Researcher: The target is glycerol-3-phosphate acyltransferase from Gammaproteobacteria: MQTDRFIAHVYEDCPQLAPDVVHQCTLIALDSLCEQLPKDQTARMAEQLPDEISDAIRAGGERSDTSYVPISLDDFYGKVEFRTELPSRDTRQLVASVIRTLDKALSDGEAEAVALDLPSELDRLLH

The starting nanobody, numbered sequentially, is: DVQLVESGGGLVQPGGSLRLSCAASESISGVIILAWYRQGPGEQRELVAVIFGEEYTKYADSVKGRFTISRDNAKNMVYLLMSNLRPEDTAVYYCNRDSNGPWGQGTQVTVSS

Predicted complex (target, then binder):
């Protein structure tokens, strides 16, 4: 899946946001999510994904430290909200769409591995 | 840096057609998002159509099935083909890639009832 199609899928779920805002905030959400995944996992994800998406994933992975207590769901949403400067409702909607789009863009095996590696506090993002 | 200049507006009867053009001052190759907005009298500017990359398009519900956005990277042009025009389509039309601006002068479309 190319960057343009990835962003277009997120826009479909967040049409109240301007397309260029969706583009920027998608990259931020990916970066923030990948900070919560093991670095080796994010490297494998990045290999399957196009330039800008891959760059955001690698950037988040470089800051990853899964040896600490997992981030809570509320703290995760708060971090994305702060970084995107979106209202809370828009933030949650965008994050849900980014995760759904990521699942479509990854191979079935890699998508399953991400689901297994995601901290248990963030399990509700998958549903 | 990139300037976008709209043209092709005019006065048309209901049910008529127009093609709007947007000329870019620099290459649009690799620009992921290009969009048409419009602003009617006393209204806020609204998104009309967007093209993601080369082929993936989205439209406002009010224009779906009647309007078509396209791009020609070789000519650095973005187009909006409008058909079956209605009085409600009367507005100044803008093309843009950054919703925060800057905005061009736009091109006026008037659909007379």
């Amino acid at each position: 899946m190319q960057t343009d199609r990835f962003i277009a899928h997120v826009y479909e779920d967040c049409p109240q946001l301007a397309p260029d805002v969706v583009h920027q905030c998608t990259l931020i959400a990916l970066d923030s999510l990948c900070e919560q995944l093991p670095k080796d996992q994010t490297a494998r994800m990045a290999e399957q994904l196009p330039d800008e998406i891959s760059d955001a994933i690698r950037a988040g992975g470089e800051r990853s430290d899964t040896s600490y207590v997992p981030i809570s769901l509320d703290d995760f949403y708060g971090k994305v909200e702060f970084r995107t400067e979106l209202p809370s409702r828009d933030t949650r909607q965008l994050v849900a769409s980014v995760i759904r789009t990521l699942d479509k863009a990854l191979s079935d095996g890699e998508a399953e591995a991400v689901a297994l590696d995601l901290p248990s506090e963030l399990d509700r993002l998958l549903h | 840096d990139v300037q976008l200049v709209e043209s092709g507006g005019g006065l048309v009867q209901p049910g008529g057609s127009l093609r709007l053009s947007c000329a870019a001052s620099e290459s649009i190759s690799g620009v992921i998002i290009l969009a048409w907005y419009r602003q009617g009298p006393g209204e806020q500017r609204e998104l009309v159509a967007v093209i993601f990359g080369e082929e993936y398009t989205k439209y406002a519900d009010s224009v779906k099935g009647r309007f078509t956005i396209s791009r020609d990277n070789a000519k650095n042009m973005v187009y909006l083909l409008m058909s079956n025009l209605r009085p409600e389509d009367t507005a100044v039309y803008y093309c843009n890639r950054d919703s925060n601006g800057p905005w061009g002068q736009g091109t006026q479309v008037t659909v007379s009832s």

Modeller: All structures and binding outcomes here are computed predictions, not measurements.

Researcher: The first step puts tyrosine in place of Val50 and arginine in place of Gly53, in the binder's CDR2.

Modeller: Val50 rests on target Pro19; Gly53 grazes target Asp4. The variant ranks far lower, with no reliable pose. Either larger side chain may crowd the interface.

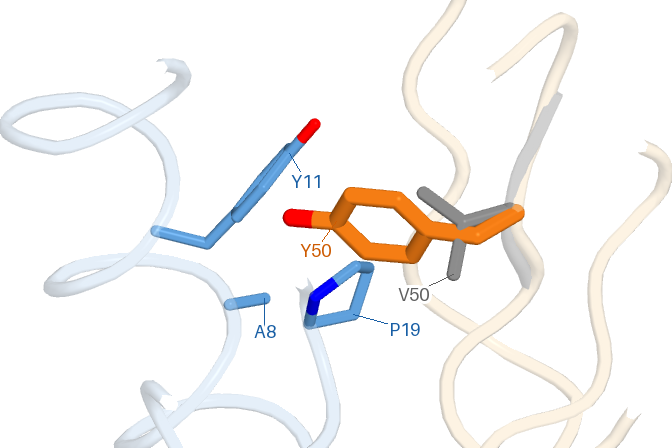
Tyrosine in place of Val50, overlaid on the starting pose, with the old side chain gray, the new orange, and target Ala8, Tyr11 and Pro19 blue. In every panel, a dashed line is a polar contact in that particular model; the text counts only contacts that most of the models share.

Researcher: What about isoleucine in place of Val50, arginine in place of Tyr56 and, in CDR3, alanine in place of Ser99?

Modeller: On the target, Val50 meets Pro19, Tyr56 touches Arg5 and Ala8 and hydrogen-bonds to Glu12, and Ser99 hydrogen-bonds to Asp20. This scores far below the incumbent. Its placement is uncertain, but losing both hydroxyls could contribute.

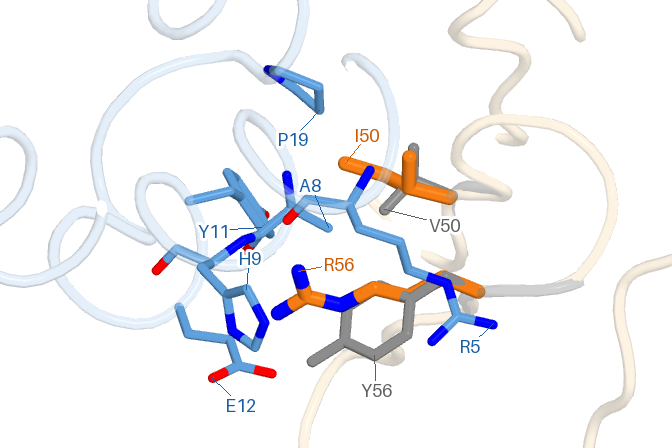
Arginine in place of Tyr56 and isoleucine in place of Val50, overlaid near target Arg5, Glu12 and Pro19.

Researcher: Lysine in place of both CDR1's Ile32 and CDR3's Arg97?

Modeller: Ile32 contacts target Thr3, Asp4 and His23; Arg97 skims target Asp20. The design ranks lower. Lys97 still skims Asp20, while Lys32 touches target His23 and Glu52, perhaps sacrificing useful packing against Thr3 and Asp4.

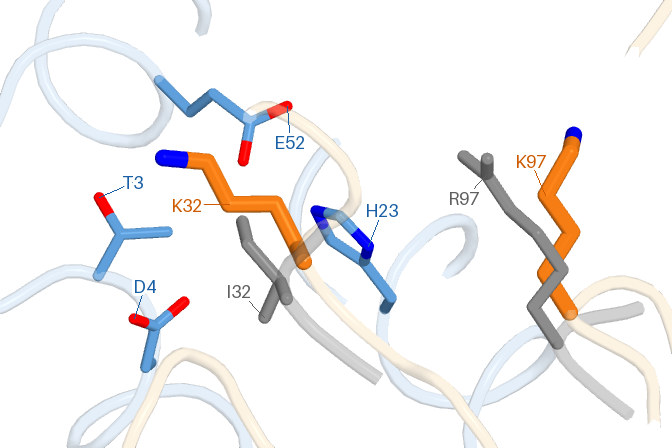
Lysine in place of Ile32 and Arg97, with target Thr3, Asp4, His23 and Glu52.

Researcher: Glutamate in place of CDR1's Ile33, asparagine in place of Gly53 and tryptophan in place of Tyr56?

Modeller: Ile33 lies against target Pro19 and His23, Gly53 beside Asp4, and Tyr56 along the helix bearing Arg5 and Ala8. The modelled interface deteriorates sharply, leaving no dependable pose. Glutamate may suit Pro19's nonpolar ring poorly.

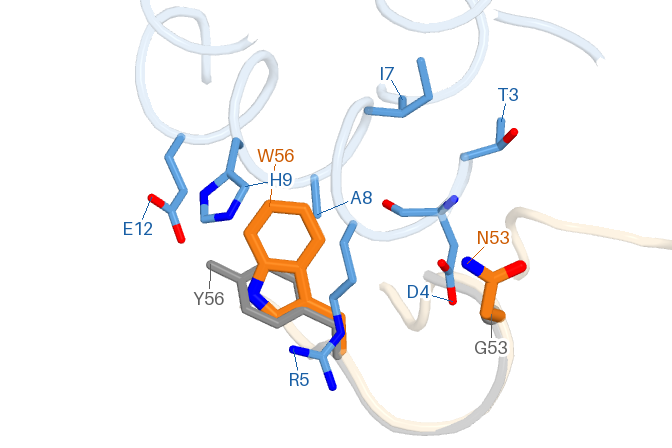
Tryptophan in place of Tyr56 and asparagine in place of Gly53, overlaid near target Asp4, Arg5 and Ala8.

Researcher: Glutamine in place of both Ile33 and Ser99, with asparagine in place of CDR2's Glu55?

Modeller: The first two cover target Pro19, Asp20 and His23; Glu55 has no steady partner. This is a much poorer predicted binder. Its contacts are unresolved, though disrupted packing and hydrogen bonding are plausible.

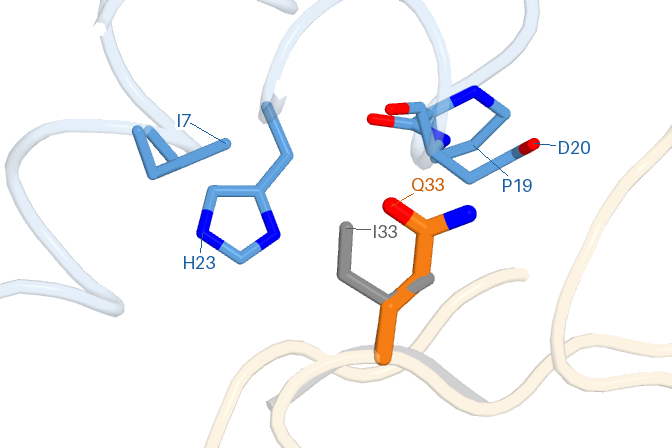
Glutamine in place of Ile33, overlaid near target Pro19, Asp20 and His23.

Researcher: Leucine in place of Phe52, phenylalanine in place of Tyr56 and arginine in place of Asp98?

Modeller: CDR2's Phe52 spans target Asp4, Ile7, Ala8, Tyr11 and Pro19. Tyr56 bonds to target Glu12, and CDR3's Asp98 faces the target's like-charged Asp20. The variant scores below the incumbent. Leu52 keeps only Ala8 and Tyr11, Phe56 touches Ala8, Tyr11 and Glu12, and Arg98 hardly reaches Asp20. Binder Ile33 gains Asp20, but binder Lys58 loses its Glu12 salt bridge. The losses probably outweigh any relief of repulsion.

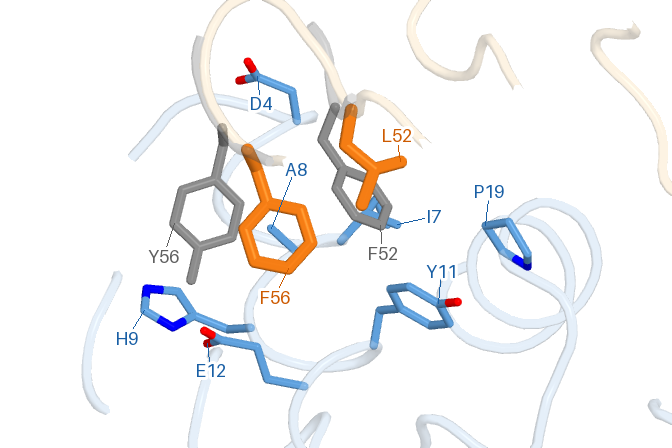
Leucine in place of Phe52 and phenylalanine in place of Tyr56, with target Ala8, Tyr11 and Glu12.

Researcher: Arginine in place of Val50, serine in place of Glu55 and asparagine in place of Asp98?

Modeller: Val50 and Asp98 neighbour target Pro19 and Asp20, while Glu55 lacks lasting contact. This ranks far lower and has no trustworthy placement. Burying arginine's charge against proline could be costly.

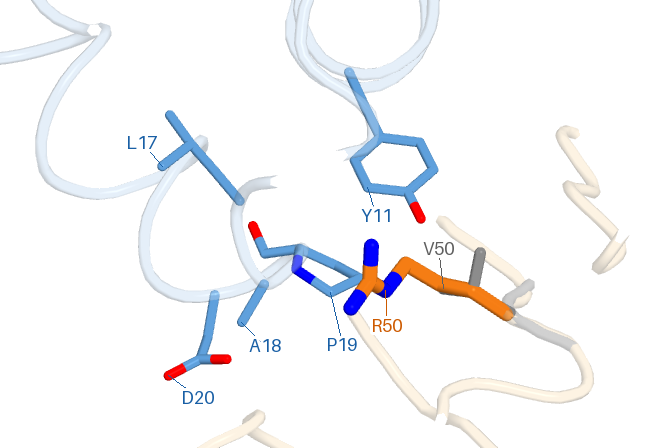
Arginine in place of Val50, overlaid near target Tyr11, Pro19 and Asp20.

Researcher: Tryptophan in place of Val50, with arginine in place of Gly53?

Modeller: The originals touch target Pro19 and, faintly, Asp4. A much weaker binder is expected, with no settled pose. Crowding again seems likely, though neither mutation is isolated.

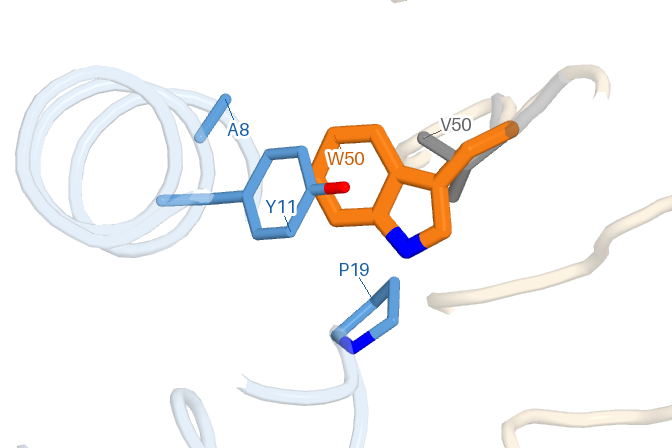
Tryptophan in place of Val50, overlaid near target Ala8, Tyr11 and Pro19.

Researcher: Lysine in place of Tyr56 and asparagine in place of Ser99?

Modeller: The old residues hydrogen-bond to target Glu12 and Asp20, respectively. The pair scores far below the incumbent, without a clear pose. Lysine removes an aromatic surface and might repel target Arg5.

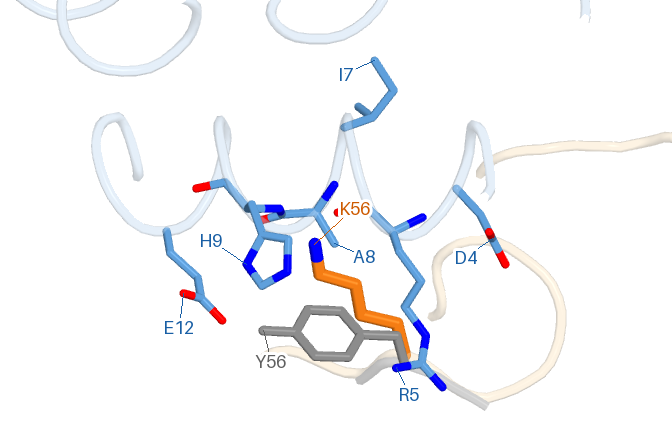
Lysine in place of Tyr56, overlaid near target Arg5, Ala8 and Glu12.

Researcher: Aspartate in place of Glu54 and asparagine in place of Lys58, both in CDR2?

Modeller: Glu54 brushes target Asp4; Lys58 leans on target Tyr11 and forms a salt bridge with Glu12. This ranks higher and becomes the incumbent. Asp54 still brushes Asp4, and Asn58 retains only Tyr11. The salt bridge appears dispensable, but these contacts don't explain the gain.

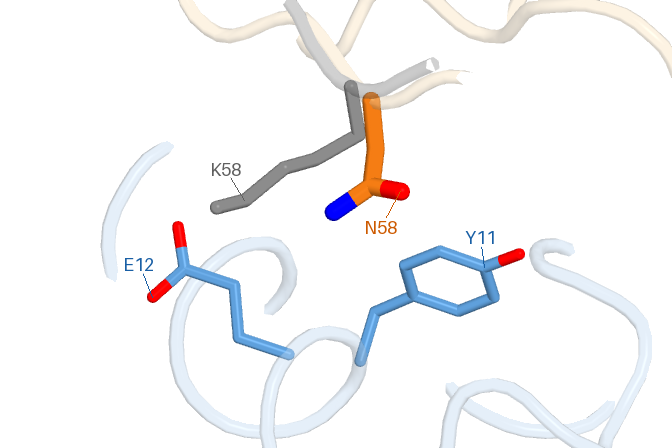
Asparagine in place of Lys58, with target Tyr11 and Glu12.

Researcher: Keeping those, what about threonine in place of Val50, proline in place of Arg97 and tyrosine in place of Asp98?

Modeller: Val50 meets target Pro19, and the others border Asp20. The modelled interface deteriorates greatly, and no convincing pose remains. Proline may distort CDR3, while threonine adds polarity to a nonpolar contact.

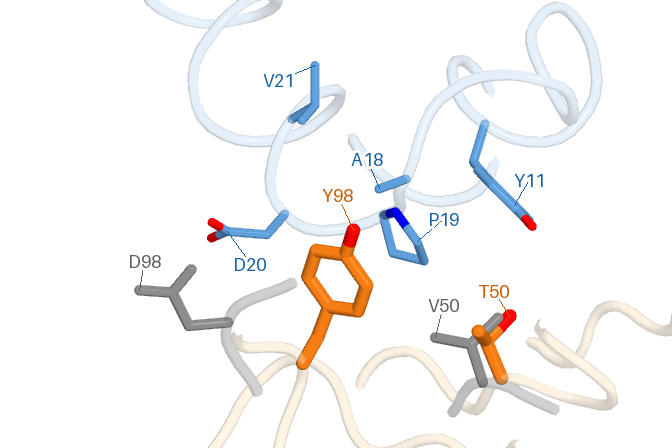
Tyrosine in place of Asp98 and threonine in place of Val50, with target Pro19 and Asp20.

Researcher: Valine in place of Ile33, tyrosine in place of Phe52 and histidine in place of Gly53?

Modeller: Ile33 and Phe52 share target Pro19, with Gly53 next to Asp4. This is a far poorer predicted binder, of uncertain orientation. There may be little room for the added hydroxyl or imidazole.

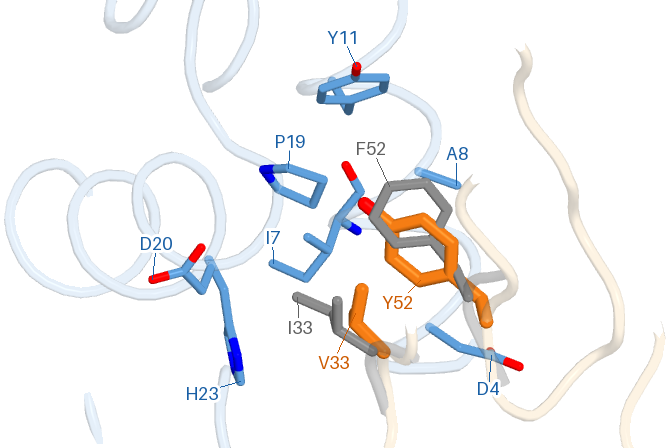
Tyrosine in place of Phe52 and valine in place of Ile33, overlaid near target Ile7, Tyr11 and Pro19.

Researcher: Glutamine in place of Phe52 and alanine in place of Gly53?

Modeller: Phe52 covers the target's Ile7, Ala8, Tyr11 and Pro19 patch; Gly53 just reaches Asp4. The variant ranks much lower and cannot be placed reliably. Glutamine probably matches that hydrophobic patch poorly.

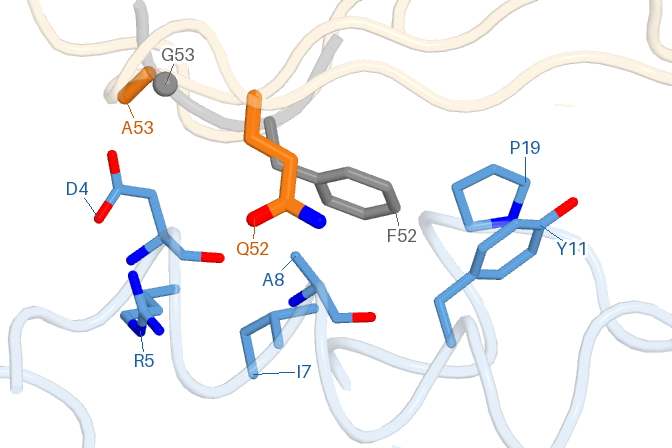
Glutamine in place of Phe52 and alanine in place of Gly53, overlaid near target Asp4, Ile7 and Tyr11.

Researcher: Asparagine in place of both Phe52 and Arg97, with aspartate in place of Tyr56?

Modeller: Phe52 fills that patch, and Arg97 grazes target Asp20. Tyr56 now contacts target Asp4, Arg5 and Ala8, hydrogen-bonding to Arg5. This scores far below the incumbent. No firm pose emerges, plausibly because two aromatic surfaces disappear.

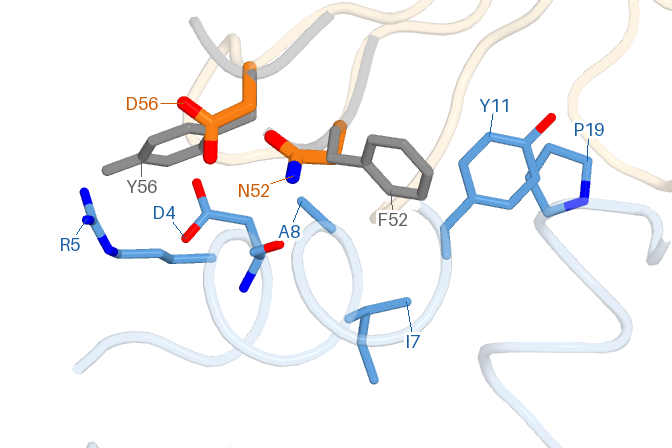
Asparagine in place of Phe52 and aspartate in place of Tyr56, overlaid near target Asp4, Arg5 and Tyr11.

Researcher: Leucine in place of Ile33 and phenylalanine in place of Tyr56?

Modeller: Ile33 touches target Pro19 and His23, and Tyr56 bonds to Arg5. The ranking is essentially unchanged, so the incumbent stays. Leu33 meets target Pro19 and Asp20, while binder Ile32 trades target Asp4 for His23. Phe56 preserves the packing without the hydrogen bond, suggesting the ring matters more than the hydroxyl.

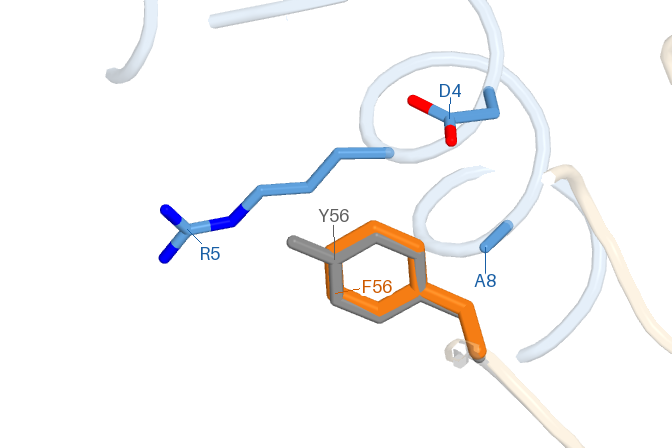
Phenylalanine in place of Tyr56, with target Asp4, Arg5 and Ala8.

Researcher: Serine in place of Ile33, tryptophan in place of Phe52 and alanine in place of Ser99?

Modeller: Ile33 and Phe52 rest against target Pro19, and Ser99 bonds to Asp20. This is expected to be a far weaker binder. Its geometry is unclear; serine may leave a gap and tryptophan overfill its site.

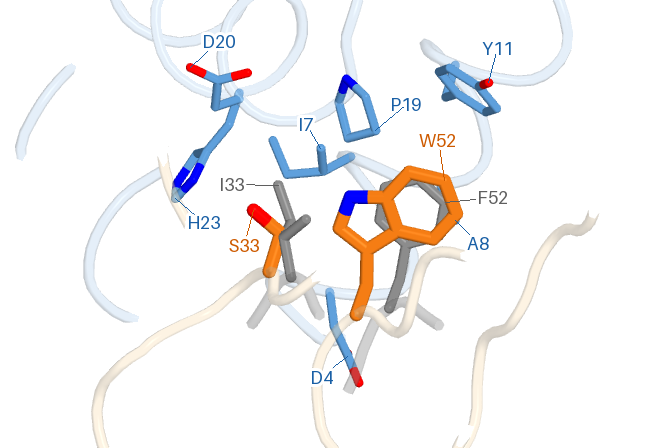
Tryptophan in place of Phe52 and serine in place of Ile33, with target Ile7, Pro19 and His23.

Researcher: Isoleucine in place of Val31, leucine in place of Ile32 and lysine in place of Asn100?

Modeller: Ile32 currently touches target Thr3 and Asp4; CDR1's Val31 and CDR3's Asn100 have no stable target contacts. The modelled interface improves, and all three mutations carry forward. Leu32 adds target Ile7 and His23, while Ile31 and Lys100 remain unengaged. Leucine's branching may fit better, though its contribution isn't isolated.

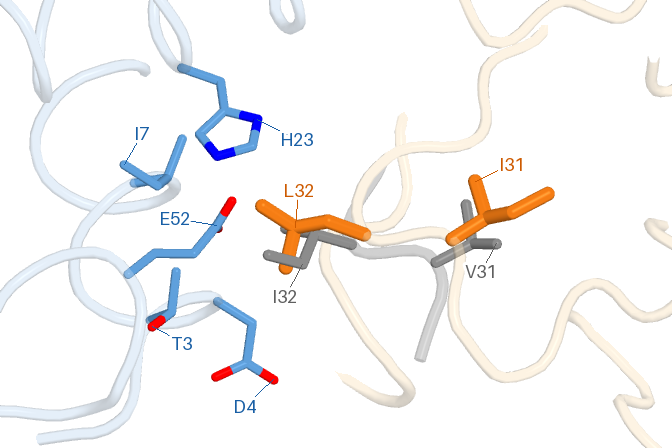
Leucine in place of Ile32 and isoleucine in place of Val31, with target Thr3, Asp4, Ile7 and His23.

Researcher: Tryptophan in place of Leu32, tyrosine in place of Ile33 and arginine in place of Tyr56?

Modeller: Leu32 and Ile33 both meet target His23; Tyr56 lines Asp4, Arg5 and Ala8. The design ranks far lower, lacking a credible pose. The rings may crowd CDR1, and arginine could repel Arg5.

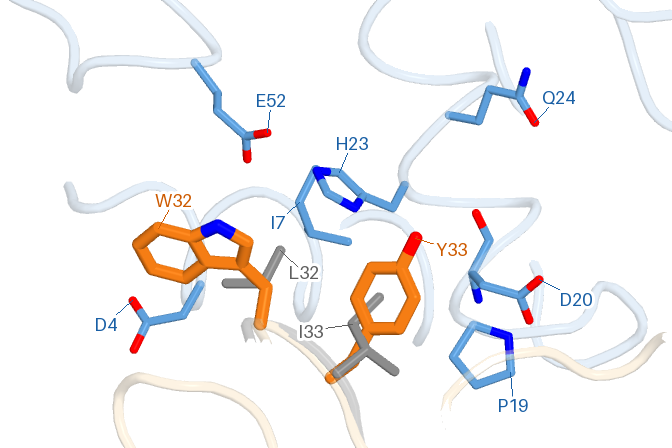
Tryptophan in place of Leu32 and tyrosine in place of Ile33, overlaid near target Ile7, Pro19 and His23.

Researcher: Which design leads overall?

Modeller: The one carrying Ile31, Leu32, Asp54, Asn58 and Lys100, which ranks far higher than the start and has a confidently predicted interface: DVQLVESGGGLVQPGGSLRLSCAASESISGILILAWYRQGPGEQRELVAVIFGDEYTNYADSVKGRFTISRDNAKNMVYLLMSNLRPEDTAVYYCNRDSKGPWGQGTQVTVSS

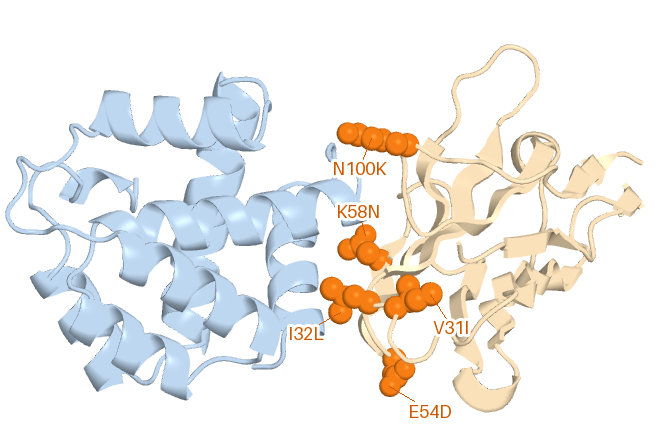
The final complex, target pale blue and binder pale orange, with mutated side chains as orange spheres.

Researcher: What does this target want from a binder?

Modeller: The predictions favor a closely fitted hydrophobic centre. Binder Phe52 covers target Ile7, Ala8, Tyr11 and Pro19, while binder Val50, framework Leu47 and isoleucine or leucine at 33 surround that proline.

Around this centre, they favor Leu32 reaching target Ile7 and His23, tyrosine or phenylalanine at 56 against target Arg5 and Ala8, Asn58 beside target Tyr11, and Ser99 hydrogen-bonding to target Asp20.

They disfavor designs with added bulk at binder positions 50 or 53, replacements for Phe52 or Ser99, or charges at 32, 33 or 56. Because the mutations come in groups, each single-position preference remains an inference.